# Redesigning a minibinder against a bacterial hydrolase

The target was L-2-amino-thiazoline-4-carboxylic acid hydrolase from the Terrabacteria group. Its site was largely helical, with additional strand and loop residues. All structures and binding effects were computed rather than measured, and may be mistaken.

Target sequence: MPGISAYETLQRVMPKEEALQTVHGYVEHLARTSHKQLAALLHIPGLYRLVPGVFVKSTRSVFGPAAGFAPKELQTGNGVWRVDMMKCPYHDTCAEYGCPELCRCFCDSDDISYTGLHPKLIWERSMTLGRGNDHCDFCMKTIK

Starting 64-residue binder: QSMQEEWKKLTEETLAKADKVLEDKSLSEEEKVKEVRRIALEFLRNHSHHFGPFHTFYYLLNHN

Predicted structure:
Amino acid sequence: MPGISAYETLQRVMPKEEALQTVHGYVEHLARTSHKQLAALLHIPGLYRLVPGVFVKSTRSVFGPAAGFAPKELQTGNGVWRVDMMKCPYHDTCAEYGCPELCRCFCDSDDISYTGLHPKLIWERSMTLGRGNDHCDFCMKTIK
Amino acid sequence: QSMQEEWKKLTEETLAKADKVLEDKSLSEEEKVKEVRRIALEFLRNHSHHFGPFHTFYYLLNHN
């Protein structure tokens, strides 16, 4: 995980707290850049309607048990991607490397990346493994 | 599993580059901090498509 690599590398030359702030700030910068690019793409009329389906396909093809995830699909389909993620390799890897505090940086970056991409596209998430909850409660859905 | 193995290898490579800088006796402490910081942030920028639990939409666009 690139964040762990950077975090451990920075700690060679600065205190842990400064290293964490450096990684967090840069990850936020990258998330804002990604958000701007995605939002611009979604100016194409009607394209926003495909976004929940892309997340559904991505979960089933890339973010499944083989990659270390444990998704539990709920109200998914018909313009809704609603998944409880019961296990996440980002969280597990951060814990394994002794840097569980880093997991929140990536969780926060998801909110920055996906909140407000389009007026008719809603991102919701209130629980995360990185904050000590027993799952991440992801939702990406269209209005109407 | 293969994602975690890739991440471990990338971490080891980055730390090796940083250790080489720290072993360079021709660099001041300030120069070592600056160079190690540059290595770390350049690594984040170059591998941004691999981090974050749910950069899902962006990830698919870059891999399809």

Each round altered the template, the best design so far. Changed residues belong to the binder, and their contact partners to the target.

## Round 1

Isoleucine went in place of Thr11, which hydrogen-bonded to target Ser5, and methionine in place of both Leu41 and Phe54. Leu41 had touched Thr22 and Tyr26, and Phe54 had touched Trp81, Tyr114 and Phe138.

In the predictions, these changes appeared neutral, and the template stayed. Ile11 reached target Ile4 and Tyr97 and Met41 kept the same partners, while Met54 lost a backbone hydrogen bond to Tyr114. Gains and losses may have cancelled.

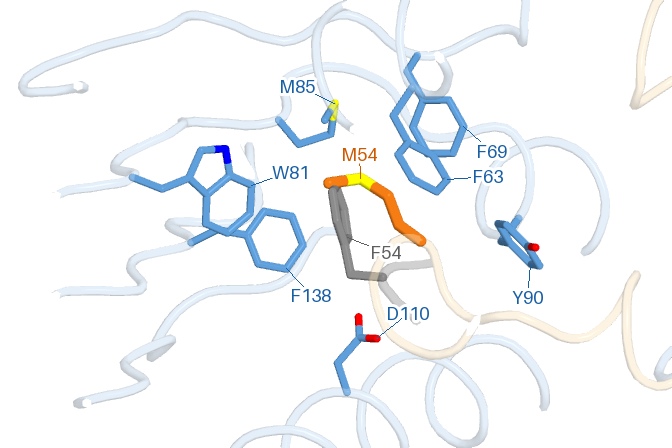
Methionine (orange) in place of Phe54 (gray), with target residues (blue) including Phe63, Trp81 and Phe138. Here and below, any dashes link polar atoms that lie close in one sampled model; the text counts only contacts that most of the models share.

## Round 2

The same changes at Thr11 and Leu41 were joined by isoleucine in place of Thr56, a loop residue resting on target Phe63.

Put simply, this binder was predicted to stick about as before, and was not kept. Ile56 added target Phe55 and Ser58, and Ile11 again reached Ile4 and Tyr97. These broader contacts left the tie unexplained.

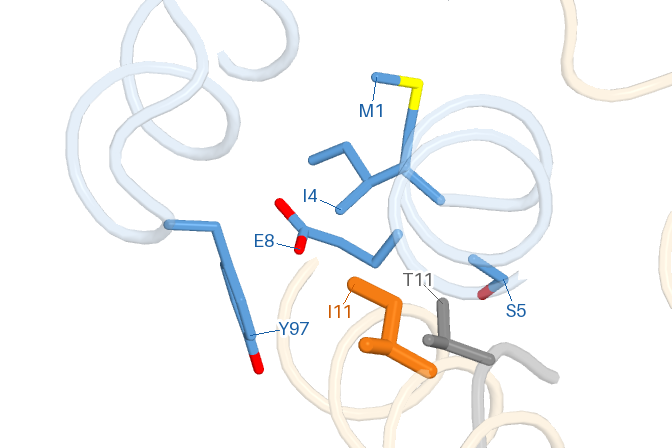
Isoleucine in place of Thr11, with target Ile4, Ser5 and Tyr97.

## Round 3

Histidine went in place of second-helix Phe43, which touched target Pro2 and Ser5. The loop took leucine in place of Phe51, which contacted Pro2, Val27, Leu30 and Phe106, and asparagine in place of His55, which hydrogen-bonded to Ser109 and Ser113.

With these changes included, the binder was expected to outbind the template, and replaced it. His43 kept the same partners, while Leu51 and Asn55 only grazed the target. Smaller side chains may have eased crowding, but the contacts did not establish why binding should improve.

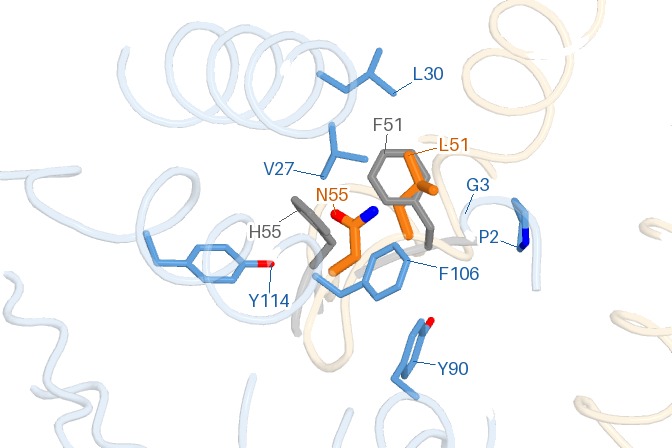
Leucine in place of Phe51 and asparagine in place of His55, with target Pro2, Leu30 and Tyr114.

## Round 4

Glycine went in place of first-helix Asp19, which formed a salt bridge with target Arg12, and alanine in place of second-helix Leu41, which touched Tyr26.

The modelled complex was likely looser than the template's, and the changes were dropped. Ala41 still met Tyr26, but the salt bridge vanished. That loss and glycine's tendency to destabilize helices were plausible causes.

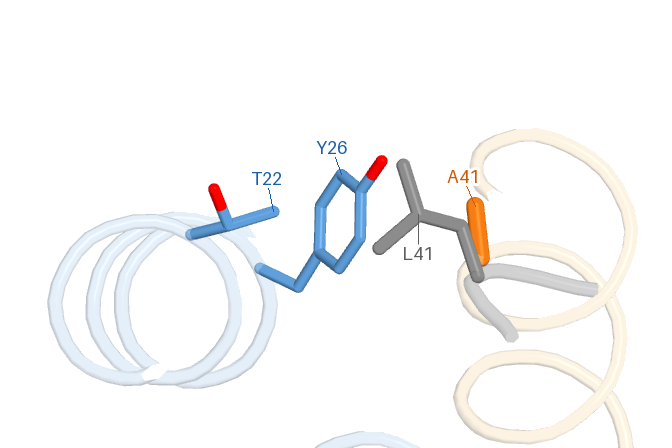
Alanine in place of Leu41, with target Thr22 and Tyr26.

## Round 5

This round put isoleucine in place of Thr11, glutamine in place of His50 and leucine in place of Phe54. Thr11 had bonded to target Ser5, His50 had contacted Pro2 and Tyr90, and Phe54 had lain against Phe63, Trp81 and Phe138.

Taken as a set, the changes appeared to favor predicted binding and were kept. Ile11 added target Ile4 and Tyr97, and Gln50 preserved histidine's contacts. Leu54 reached Trp123 while retaining the backbone bond to Tyr114, suggesting that branched leucine suited this aromatic pocket, though its effect was not isolated.

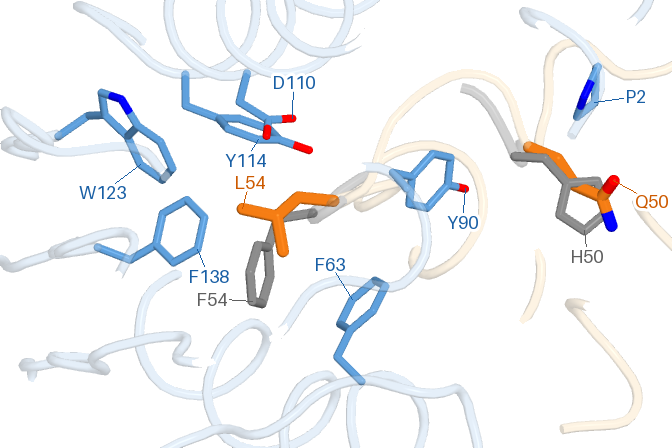
Leucine in place of Phe54 and glutamine in place of His50, with target Tyr90, Tyr114 and Trp123.

## Round 6

Methionine went in place of first-helix Trp7, which lay against target Met1, Pro89, Tyr90 and Thr93. Alongside came leucine in place of Thr14, which touched Ser5 and Thr9, and methionine in place of His47, which touched Pro2.

By the calculations, this appeared to compromise binding severely, and the template stayed. Leu14 and Met47 kept their partners, but Met7 lost Pro89 and Tyr90, and binder Lys8 lost its salt bridge to target Glu96. A flexible chain probably could not replace tryptophan's broad face.

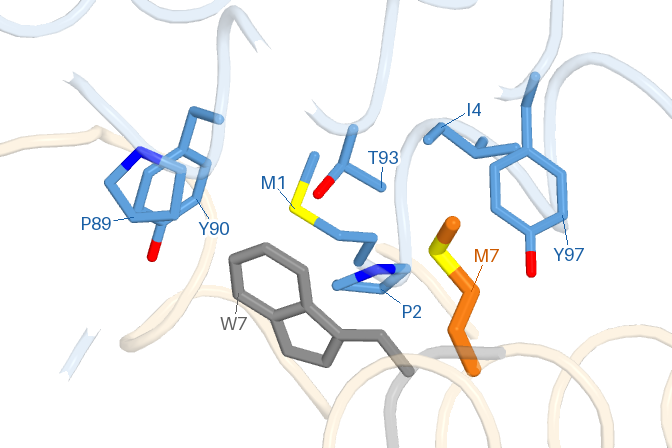
Methionine in place of Trp7, with target Met1, Pro89 and Tyr90.

## Round 7

Phenylalanine went in place of Trp7, proline in place of Ser48 and isoleucine in place of Thr56. Trp7 had covered the patch around target Tyr90, whereas Ser48 had only brushed Tyr26 and Leu30, and Thr56 had skimmed Tyr114.

In short, this binder was predicted to stick far less tightly and was discarded. Phe7 kept tryptophan's partners, Pro48 met Leu30, and Ile56 met Phe55, Ser58 and Phe63, so contacts did not explain the drop. The smaller ring or proline's rigid backbone may have been responsible.

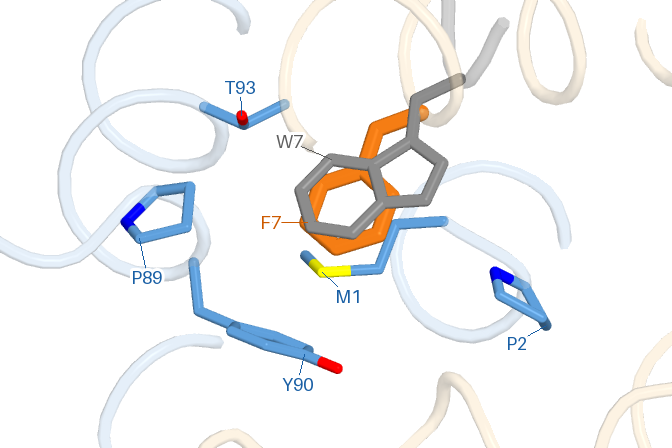
Phenylalanine in place of Trp7, with target Pro89, Tyr90 and Thr93.

## Round 8

Isoleucine in place of the lightly engaged Thr56 came with methionine in place of His47 and phenylalanine in place of Leu51. His47 and Leu51 had both touched target Pro2, and Leu51 also Tyr26.

So changed, the binder was expected to underperform the template, which remained. Met47 added Gly3 and Leu30, and Ile56 met Phe55. Phe51 shifted to Leu30, Ala31, Ser34 and Ser109, perhaps because its ring fitted leucine's space poorly.

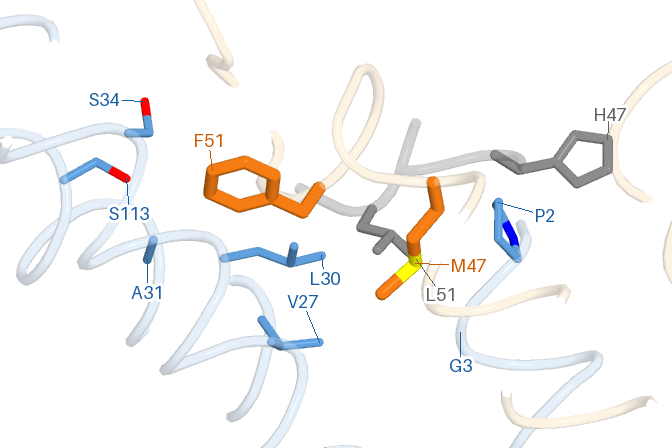
Phenylalanine in place of Leu51 and methionine in place of His47, with target Pro2, Leu30 and Ala31.

## Round 9

Valine went in place of Leu44, which touched target Ala6 and Tyr26, and glutamine in place of Leu51, beside Pro2 and Tyr26. Histidine returned in place of Asn55, which grazed Phe63 and Tyr114.

The computed complex was likely far looser, and the template stood. No reliable binding arrangement emerged, so new contacts could not be assigned. Shortening one hydrophobic side chain and making another polar may have undermined packing around Tyr26.

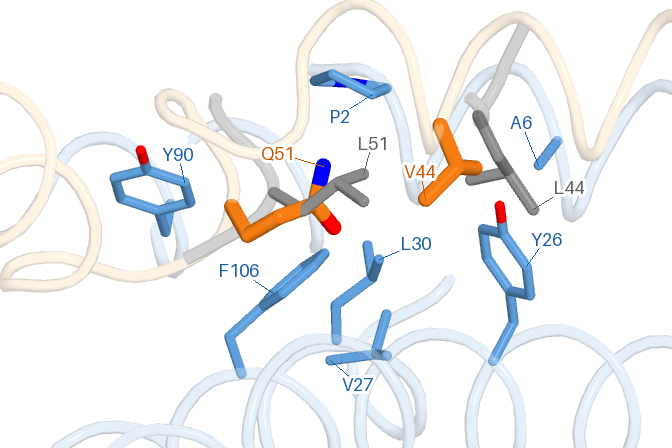
Glutamine in place of Leu51 and valine in place of Leu44, with target Pro2, Ala6 and Tyr26.

## Round 10

Histidine went in place of Gln4, which touched target Pro89, leucine in place of Val33, which touched Val13, and proline in place of Leu51, which touched Pro2 and Tyr26.

Together, these appeared to disfavor predicted binding strongly and were rejected. His4 bonded to Glu96 and Leu33 kept Val13, but Pro51 merely brushed Asp110. Binder Gln50 and Gly52 lost their backbone bonds to target Tyr90, suggesting that proline had distorted the loop.

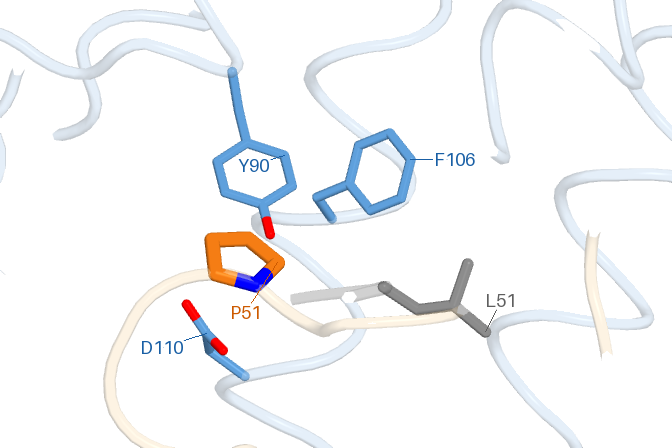
Proline in place of Leu51, with the old binder overlaid on the new pose beside target Tyr90, Phe106 and Asp110.

## Round 11

Arginine went in place of Lys8, which paired with target Glu96 and touched Tyr97, and isoleucine in place of Thr56, still skimming Tyr114.

According to the modelling, the pair appeared to boost binding, and it was carried forward. Arg8 retained lysine's contacts, while Ile56 settled against Phe55, Ser58 and Phe63. Hydrophobic packing plausibly helped, although earlier combinations containing Ile56 had not improved, so its context or the arginine may also have mattered.

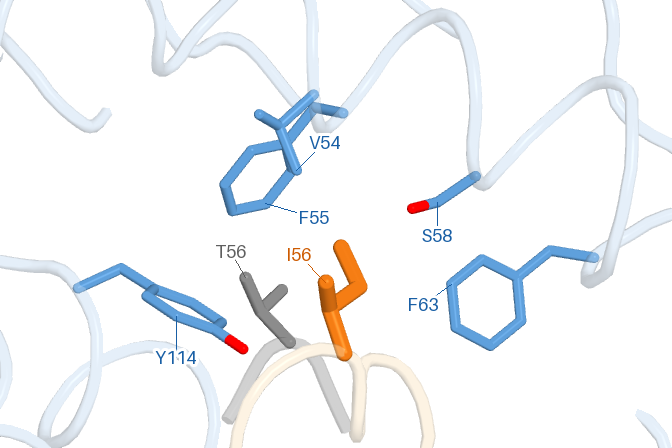
Isoleucine in place of Thr56, with target Phe55, Ser58 and Phe63.

## Round 12

Lysine returned in place of Arg8, the partner of target Glu96, and phenylalanine in place of Leu54 in the aromatic pocket. Valine went in place of Ile56, beside Phe55, Ser58 and Phe63.

Simply stated, this binder was predicted to stick less tightly and was set aside. Lys8 and Val56 kept the same partners. Phe54 gained Met85 but lost Trp123 and a backbone bond to Asp110, again suggesting that leucine fitted better.

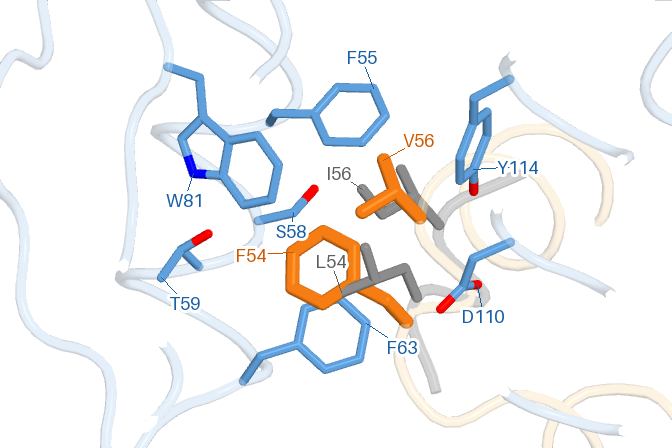
Phenylalanine in place of Leu54 and valine in place of Ile56, with target Phe55, Phe63 and Trp81.

## Round 13

Histidine went in place of Gln50, which contacted target Pro2 and Tyr90, and phenylalanine in place of both Pro53 and Leu61. Pro53 had rested on Tyr90 and Phe106, and third-helix Leu61 on Leu38.

As long as it carried these changes, the binder was expected to fall far behind the template, which stayed. His50 kept its contacts, Phe61 had no stable partner, and Phe53 moved to Phe69 and Phe138. Losing proline's constraint may have reshaped the loop.

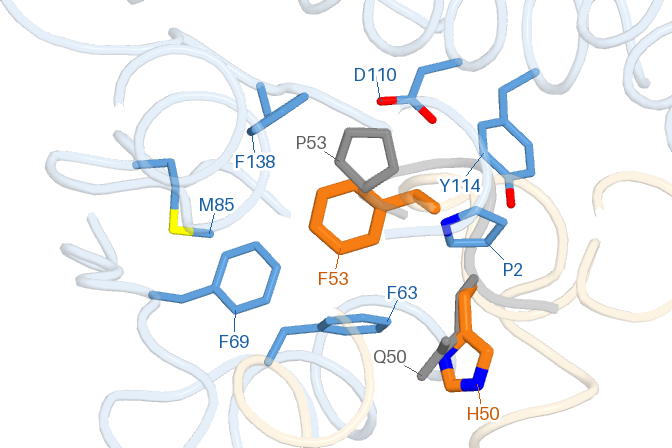
Phenylalanine in place of Pro53 and histidine in place of Gln50, with target Pro2, Phe69 and Phe138.

## Round 14

Threonine went in place of Ser2, which had no lasting contact, lysine in place of Arg37, which touched target Leu10, and phenylalanine in place of Leu61, which touched Leu38.

The predicted complex was likely tighter, and this design became the template. Thr2 remained unengaged, Lys37 met Met14 and Phe61 met Gln37. A new backbone hydrogen bond between binder Gln1 and target Ala66 may have helped, but no single change could be credited.

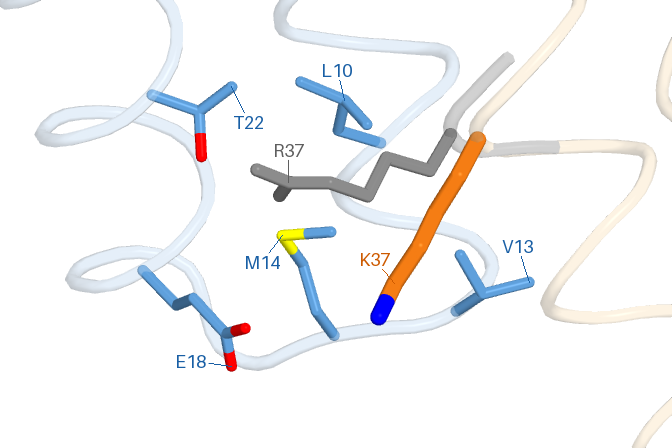
Lysine in place of Arg37, with target Leu10, Val13 and Met14.

## Round 15

Histidine went in place of binder Leu10, which brushed target Pro2 and Ser5, and serine in place of Ala40, which touched target Ala6, Thr9 and Leu10. Leucine went in place of third-helix Phe57, which contacted Leu38, Val54, Phe55 and Tyr114.

As a group, these appeared to disfavor computed binding and were dropped. His10 grazed Ser5, Ser40 bonded to Thr9, and Leu57 reached only Ser34 and Leu38. Losing the ring's hydrophobic packing probably outweighed the new bond.

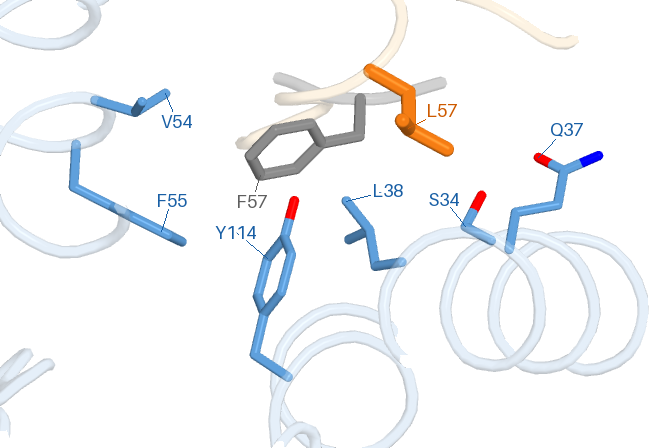
Leucine in place of Phe57, with target Leu38, Val54, Phe55 and Tyr114.

## Round 16

Phenylalanine went in place of the lightly engaged binder Leu10, valine in place of Leu22, which touched target Arg12, and alanine in place of Leu54, which filled the aromatic pocket.

In the predictions, these appeared to compromise binding greatly, and the template remained. All the new side chains made only glancing contact. Ala54 lost the backbone bonds to Asp110 and Tyr114, and was probably too small for the pocket.

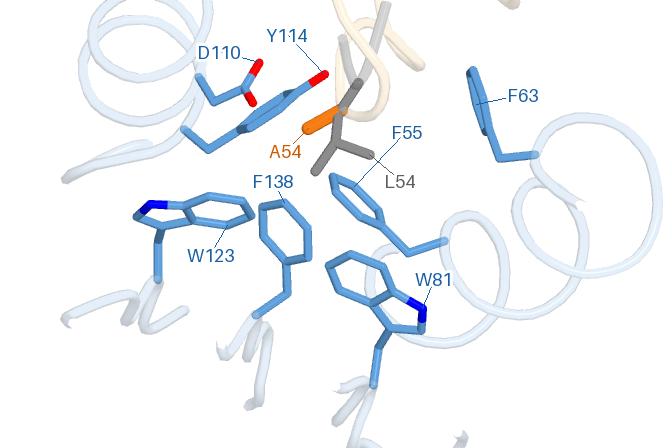
Alanine in place of Leu54, with target Trp81, Tyr114, Trp123 and Phe138.

## What the predictions favored

The best design came from round 14 and included the changes from rounds 3, 5 and 11. It was predicted to bind far better than the starting binder, with a confidently modelled interface.

Final sequence: QTMQEEWRKLIEETLAKADKVLEDKSLSEEEKVKEVKRIALEHLRNHSHQLGPLNIFYYLFNHN

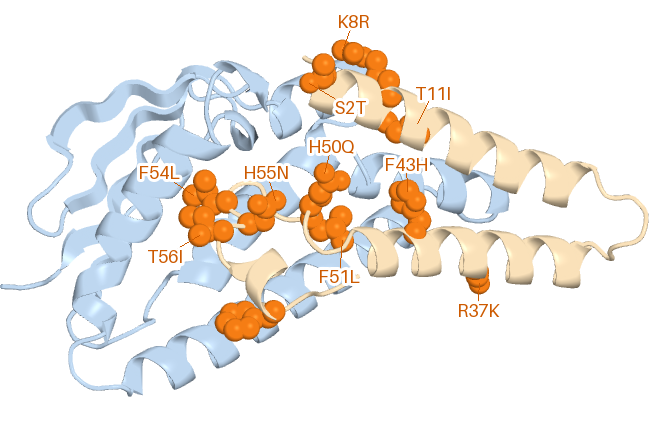
The final complex, with the target pale blue, the binder pale orange and side chains differing from the start as orange spheres.

In the binder's loop, the predictions favored medium-sized, branched hydrophobic side chains: Leu54 in the target's aromatic pocket, Leu51 against target Pro2 and Tyr26, and, in the final context, Ile56 against target Phe55 and Phe63. They also favored keeping Pro53 and the loop's backbone bonds to target Tyr90, Asp110 and Tyr114.

On the binder's helices, the preferred designs retained large aromatic residues at Trp7 and Phe57, hydrophobic packing from Ile11, Ala40 and Leu44, and salt bridges from Arg8 and Asp19 to target Glu96 and Arg12, respectively.

The predictions argued against shrinking binder Trp7 or Phe57, phenylalanine at 51, 53 or 54, alanine at 54, glutamine at 51, proline at 48 or 51, and glycine at 19. Because changes always came in groups, each of these preferences remained an inference.